The target is RNA pyrophosphohydrolase.

Target sequence: MLDREGFRPNVGIILLNQRSEVFWGKRIRTHSWQFPQGGIKHGESPEQAMFRELHEEVGLFPDHVRIIARTRDWLRYEVPDHFIRRDARGHYKGQKQIWFLLQLTGRDSDMNLRATDHPEFDAWRWHDYWVPLEVVIEFKRNVYQMALTELARYVPRPNHHNRYLRSGMRAHRRDEGSEHNDHLDPTGPHDAGASVSEPKQAE

Starting binder sequence: GPQDLSQEQIQFVLEQIADLIEMAEEGFARVKEKSGKVSGANERQFKSILDDADDPDEDLLDVLDDAIELAYILEQQ

Predicted structure:
Amino acid sequence: MLDREGFRPNVGIILLNQRSEVFWGKRIRTHSWQFPQGGIKHGESPEQAMFRELHEEVGLFPDHVRIIARTRDWLRYEVPDHFIRRDARGHYKGQKQIWFLLQLTGRDSDMNLRATDHPEFDAWRWHDYWVPLEVVIEFKRNVYQMALTELARYVPRPNHHNRYLRSGMRAHRRDEGSEHNDHLDPTGPHDAGASVSEPKQAE
Amino acid sequence: GPQDLSQEQIQFVLEQIADLIEMAEEGFARVKEKSGKVSGANERQFKSILDDADDPDEDLLDVLDDAIELAYILEQQ
């Protein structure tokens, strides 16, 4: 359960769609938004825990995703200092996490936030790869930075034409006035997610 | 079985659980003292989270993580 240093082993999930946007879920009990995460049970490998949590929190099965990569070593975060008691035997400090980068190969409609009778999320959305780092609860921000930074090299390059994705590609609606000739503008001069690594075909 | 817990081991585990719950309650109490914005509804929400510590289908450390997150959110208001 806890390791010798007071850390609970845990997995995190960064789930990408075809545009390399990330799944971002709204927690039922706290109303904060986060990536899927959960503890590794006794006798589970990190990958086994990841697939169990993927189903429990997002409702997806292994054939709905492809594993692109995982973080190499444990990434740790500590709970806020005023929750750590000196006179309690100092057992619980926080969590240590292995993060998995997944590609959705299924459809958005395959998601089911009510796959179990203990749902974690009551809403979800796609978000830009780096935005969660800016909006996650502060005491988790450092571990998010480490995970997102390590895994960024494996994120497929976003399509520069995606600037029109909200309206359904280069929609030809009569009132839209969009040009067909997309001279590609960079999606942002410092879009860190656009600098993706080509994933190795390890499978 | 060959790994049956003794009554001393069971008592030790129960004491560890109680210490972790007390830690969460003391942390929340500190948040209440520092924040004038913690309502009775917030306090009931916190206690409702900790009540799941008795649920055999819940991991105590998941319950504690949720409780600590709620307390942190309320402190940052």

All the structures and binding effects here are computed predictions, so experiments could tell a different story.

## Mutant 1: F12W+R30E+Q76K

The binder bearing F12W+R30E+Q76K is predicted to underperform the current lead, our starting design. In the lead, binder R30 hydrogen-bonds to the backbone of target H82, while F12 and Q76 have no lasting contacts. Glutamate cannot donate a hydrogen bond as arginine does, which may matter. But the mutant cannot be placed reliably on the target, so we can't trace the cause. We keep the starting design.

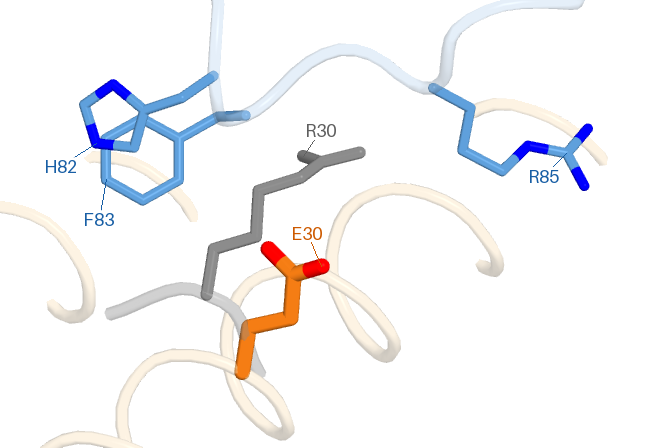
R30E near target H82, F83 and R85, with the old side chain in gray, the new one in orange and target residues in blue. Throughout, dashed lines are the polar contacts of just the one model drawn; some don't hold up in repeat predictions, and the text doesn't count them.

## Mutant 2: D59N+L61T+E75R

If I had to sum up D59N+L61T+E75R in a word, the prediction would be neutral. Binder position 59 only grazes target R8, before and after. T61 still rests against R8 and adds a hydrogen bond to it. R75 keeps the hydrogen bond to target H82 and now packs against H82 and F83. However, the binder shifts, and its R30 and Q45 lose their hydrogen bonds to the target backbone. Gains and losses may cancel, and the lead stands.

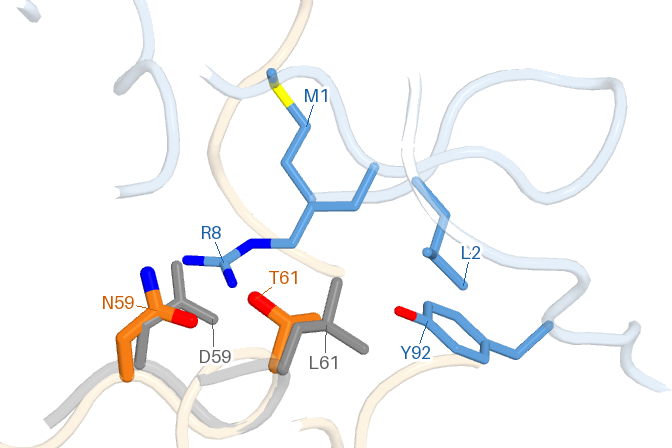
L61T and D59N with target M1, L2, R8 and Y92.

## Mutant 3: D65E

Predicted binding, given D65E, rises. In the binder's third helix, D65 makes a hydrogen bond to target Y77 and a salt bridge to K140. Glutamate trades these for a salt bridge to target R8 and hydrogen bonds to Y92 and Q95, packing against those new partners as well. The charge is the same, so the extra methylene probably lets the carboxylate settle more snugly among these polar groups. We carry D65E forward.

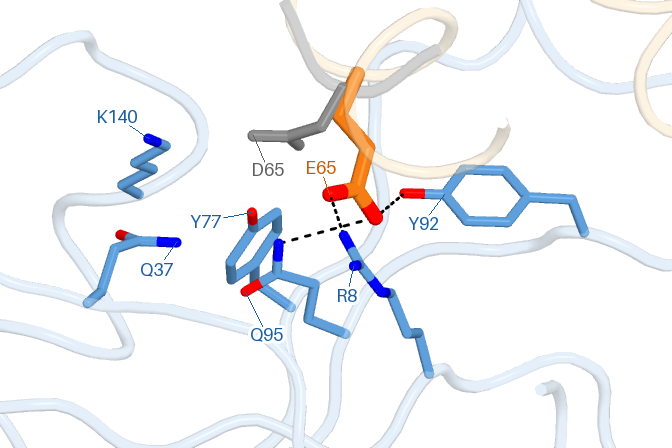
D65E among target R8, Q37, Y77, Y92, Q95 and K140.

## Mutant 4: L70T

Our calculations indicate that L70T strongly favors complex formation. That is hard to explain locally: binder L70, also in the third helix, merely brushes target T30, and threonine has no stable partner. What changes is the binder's placement. Its F12 now lies against the target loop at D87, R89 and G90, while its L20 leaves target Y92 and its M23 leaves target R85. The smaller side chain may permit this new seating. L70T joins D65E in the current lead.

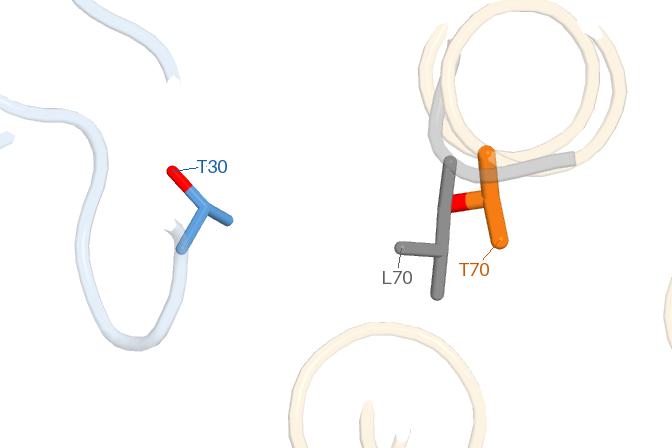
L70T beside target T30.

## Mutant 5: D4E+K34N+Q45M

The binder bearing D4E+K34N+Q45M is expected to fall short of the current lead. Binder D4 touches target M1 and hydrogen-bonds to the backbone of H42, whereas the longer E4 loses that bond and hardly reaches M1. Position 34 stays out of contact. M45 adds packing on target R29 to that on T30, but nearby binder A41 comes away from T30 and H31. These losses may outweigh the gain, and we keep none of the replacements.

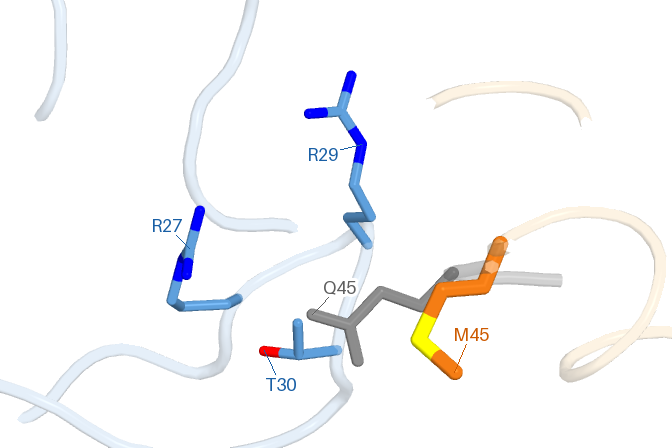
Q45M near target R27, R29 and T30.

## Mutant 6: Q16S+E65D+E69L

In a couple of words, the prediction for Q16S+E65D+E69L is much worse. Binder S16 touches target R85 but lacks the glutamine's hydrogen bond to its backbone. D65 retains the polar links to target R8, Y92 and Q95, yet loses the packing. L69 still meets target I137, but cannot form the glutamate's salt bridges to R27 and K140. Putting a hydrocarbon between those positive charges looks costly, although any of the replacements could contribute. The lead stays.

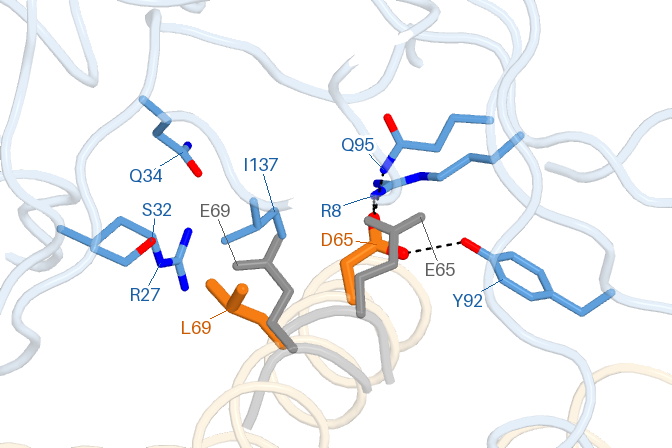
E65D and E69L with target R8, R27, S32, Q34, Y92, Q95 and I137.

## Mutant 7: E15Q+E58D+E69F

Modelled binding, given E15Q+E58D+E69F, drops sharply. Binder Q15 removes a close approach of like charges with target D87, but also a salt bridge to R89. D58 exchanges a hydrogen bond to target H118 for polar contacts with R8. F69 abandons target R27 and K140 to lie against Y77, E78, V79 and F139. The binder moves, and its F12 leaves the target loop. Again, losing the acid at 69 accompanies a large decline, though it isn't isolated. We set this mutant aside.

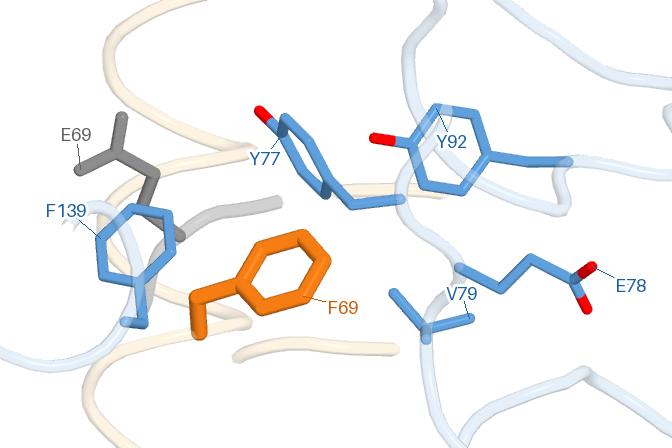
E69F with target Y77, E78, V79, Y92 and F139, the old binder overlaid on the new pose.

## Mutant 8: D59Q

Our calculations indicate that D59Q strongly disfavors complex formation. In the current lead, D59 sits in the loop before the binder's third helix and forms a salt bridge with target R8. Neutral glutamine holds no contact. Binder E58 pairs with R8 instead, while binder A41 and Q45 lose their hold on target T30. In this setting, D59 may help position the loop and the helix before it. We keep the aspartate.

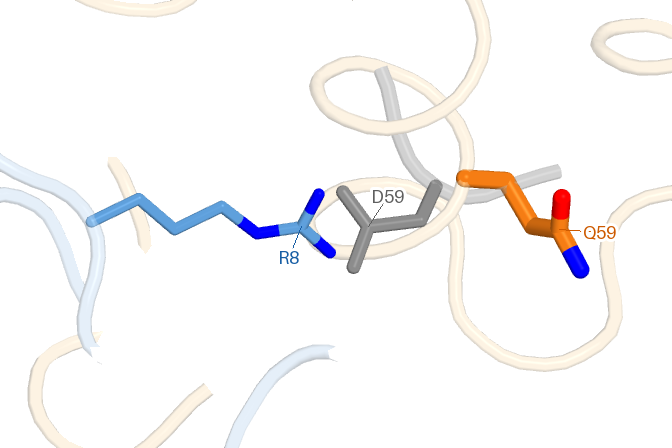
D59Q beside target R8.

## Mutant 9: A41V+L64I+E75Q

The binder bearing A41V+L64I+E75Q is predicted to trail the current lead by a wide margin. Each replacement alters an interface residue: binder A41 rests on target T30 and H31, L64 on Y92, and E75 on H82 and F83, with a hydrogen bond to H82. Valine and isoleucine branch close to the backbone, which can crowd a tight fit and suits helices less well. With no trustworthy model of this complex, that remains a guess. The lead is unchanged.

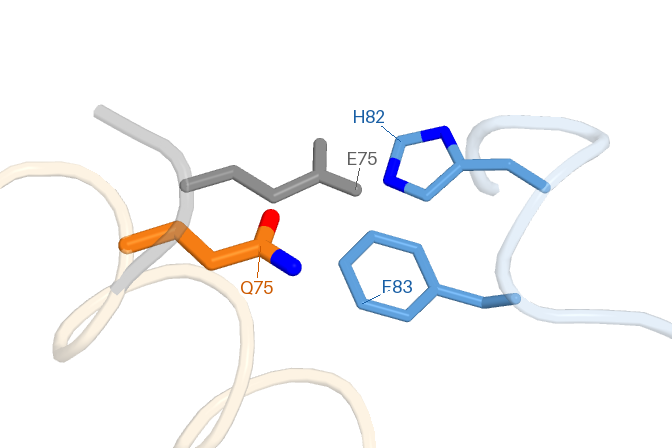
E75Q near target H82 and F83.

## Mutant 10: E58K

My one-word summary of the prediction for E58K is neutral. Glutamate in this binder loop hydrogen-bonds to target H118, and lysine packs against the same histidine. Since reversing the charge matters so little, this contact seems not to depend on an acid. We stay with E58.

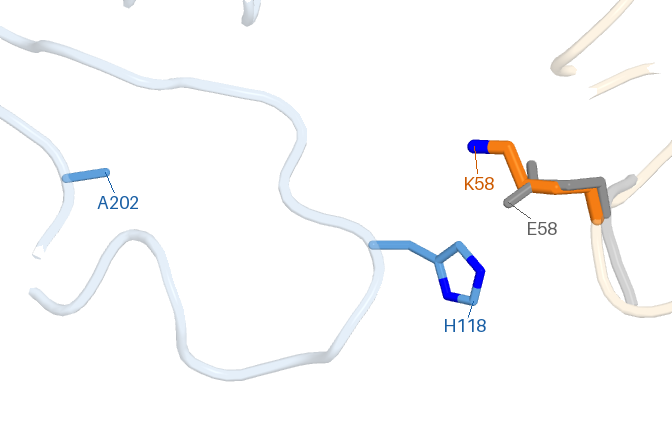
E58K with target H118 and A202.

## Mutant 11: D19R

Computed binding, given D19R, stays level. D19, in the binder's first helix, forms a salt bridge with target R85. Arginine puts a like charge there, but it also packs on R85 and hydrogen-bonds to the backbone of target H82 and F83. Those new contacts plausibly offset the less favorable charge. The lead keeps D19.

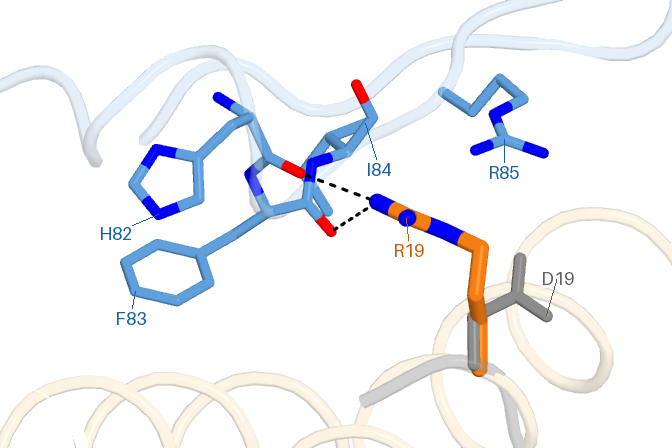
D19R alongside target H82, F83, I84 and R85.

## Mutant 12: Q16I+A71I+Y72F

Our calculations indicate that Q16I+A71I+Y72F weighs heavily against complex formation. Binder I16 touches target H91 but cannot hydrogen-bond to the R85 backbone. I71 meets target F83, as alanine does. F72 keeps the tyrosine's packing on target P80, F83 and F139, but loses I137 and, lacking a hydroxyl, the hydrogen bond to E138. Binder F12 also comes off its target loop. More hydrophobic side chains apparently don't make up for these losses, and we carry nothing forward.

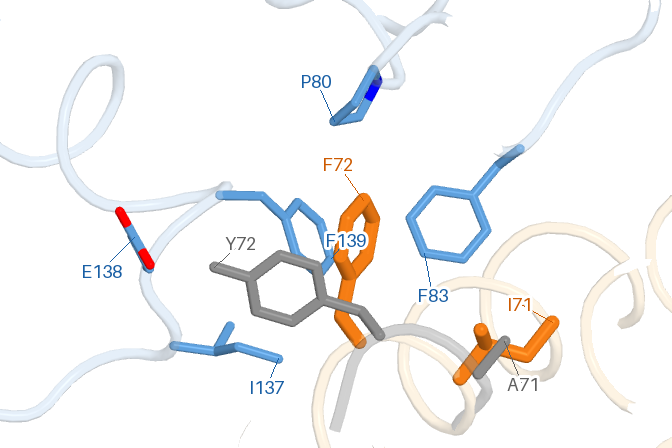
Y72F and A71I with target P80, F83, I137, E138 and F139.

## Mutant 13: Q16S

The binder bearing Q16S alone is predicted to underperform the current lead. Serine loses the hydrogen bond to the backbone of target R85 and only skims target L2. Binder F12, a helical turn away, loses target D87 and R89. Glutamine probably offers both the reach and the polar tip to hold this loop, whereas serine is short and isoleucine nonpolar. The decline is smaller than in mutant 6, suggesting that the replacements at 65 and 69 together add to the cost there. Q16 stays.

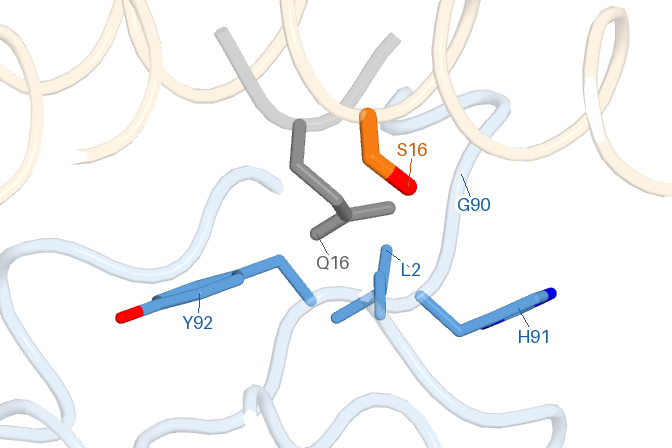
Q16S with target L2, G90, H91 and Y92, the old binder overlaid on the new pose.

## Mutant 14: G1S

Asked for one word on G1S, I'd call its predicted effect neutral. This is the binder's N-terminus, where neither glycine nor serine keeps in touch with the target. An added hydroxyl presumably has little to offer there, and the lead stands.

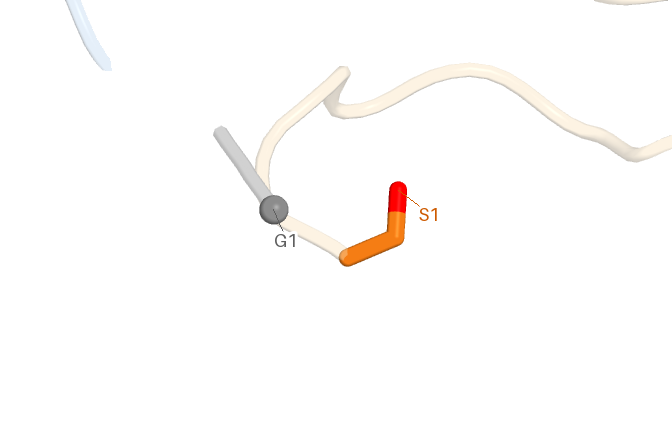
G1S, with the old binder overlaid on the new pose and no target residue near enough to draw.

## Mutant 15: Q11E

Predicted binding, given Q11E, holds steady. A negative charge in the binder's first helix could attract target R89, but glutamate, like glutamine, makes only glancing contact with it. No salt bridge forms, which may be why nothing is gained. We retain Q11.

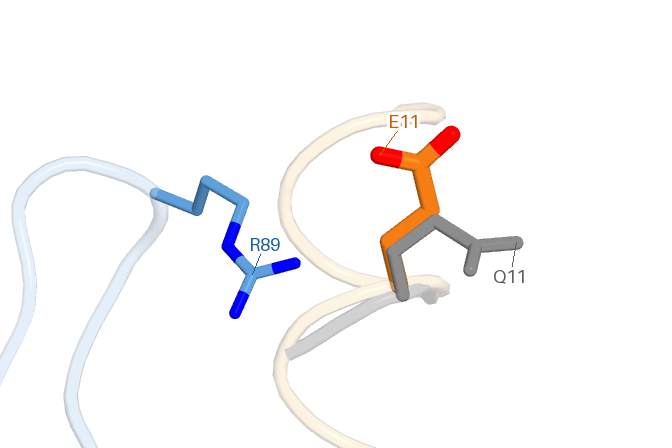
Q11E near target R89.

## Mutant 16: A24I+E58K+D59Q

Our calculations indicate that A24I+E58K+D59Q favors complex formation. Binder position 24 has no regular target contact as either residue. K58 both hydrogen-bonds to target H118 and packs against it, while Q59 gives up the salt bridge to R8. Elsewhere, binder L5, F12 and L64 gain packing on target L2, R85 and I84, respectively.

Recall that E58K alone is neutral in the predictions and D59Q alone is much worse. So the value of D59 evidently depends on its surroundings. I24 might adjust the binder's own packing, or the loop replacements might work as a pair, but we can't tell. All three enter the current lead.

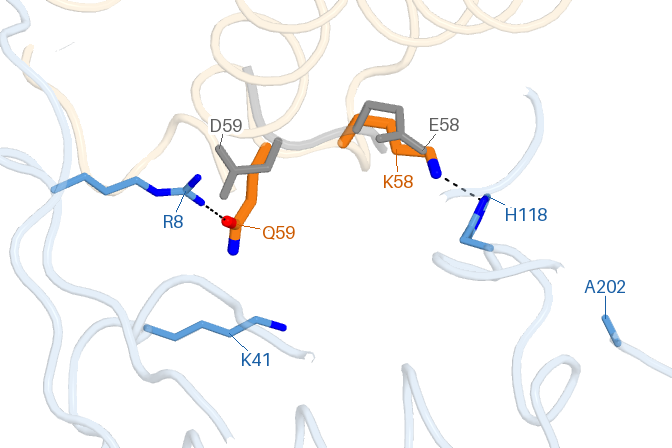
E58K and D59Q with target R8, K41, H118 and A202.

## Mutant 17: S35N+L50K+I73T

The binder bearing S35N+L50K+I73T is expected to perform like the current lead. Binder positions 35 and 50 don't engage the target, before or after. Position 73 swaps a faint contact with target S32 for an equally faint one with I137. These sites seem too peripheral to matter much, and we leave the lead as it is.

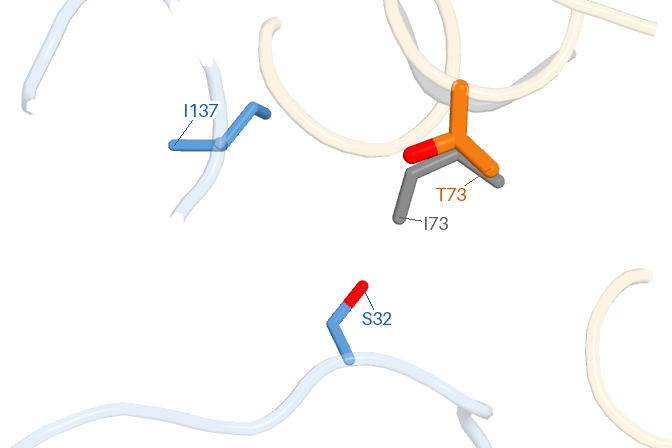
I73T near target S32 and I137.

## What this target wants

The best design overall is mutant 16, carrying A24I+E58K+D59Q+D65E+L70T, and it is predicted to bind far better than the start.

Final binder sequence: GPQDLSQEQIQFVLEQIADLIEMIEEGFARVKEKSGKVSGANERQFKSILDDADDPDKQLLDVLEDAIETAYILEQQ

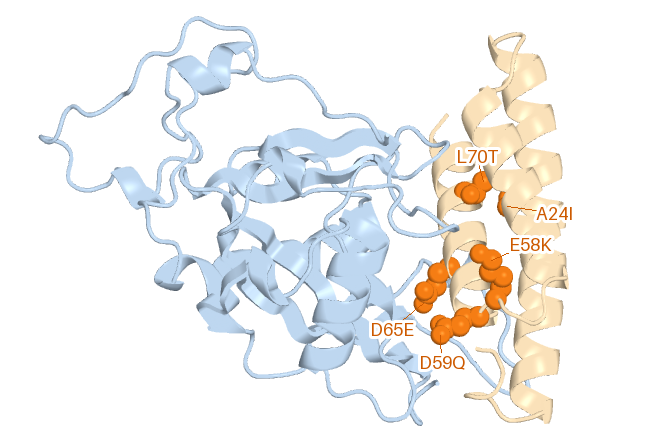
The final complex, with the target in pale blue, the binder in pale orange and side chains that differ from the start as orange spheres.

The predictions favor a third helix that pairs acids with the target's basic residues. Binder E65 engages target R8, Y92 and Q95, and glutamate does better there than aspartate. Binder D62 also pairs with R8, D66 with R27, and E69 with R27 and K140. Alongside them, binder L64, I68, A71 and Y72 cover a largely hydrophobic target surface made of V79, P80, F83, I84, Y92, I137 and F139, with binder E75 hydrogen-bonding to H82 at its edge. Many of these positions are never varied alone, so their roles are inferred from contacts.

On the first helix, the models favor holding the target loop from R85 to H91. Binder F12 supplies an aromatic face, Q16 a long hydrogen-bonding side chain, and E15 and D19 the salt bridges, though arginine is tolerated at 19. Away from the main contacts, threonine is preferred to leucine at binder position 70, perhaps for the seating it allows.

The predictions argue against shortening binder Q16 and, less directly, against a hydrophobic residue at 69. They also warn against removing the charge at 59 on its own, since Q59 is favored only in company with I24 and K58. Replacements at the fringe, such as binder positions 1 and 11, are expected to change little.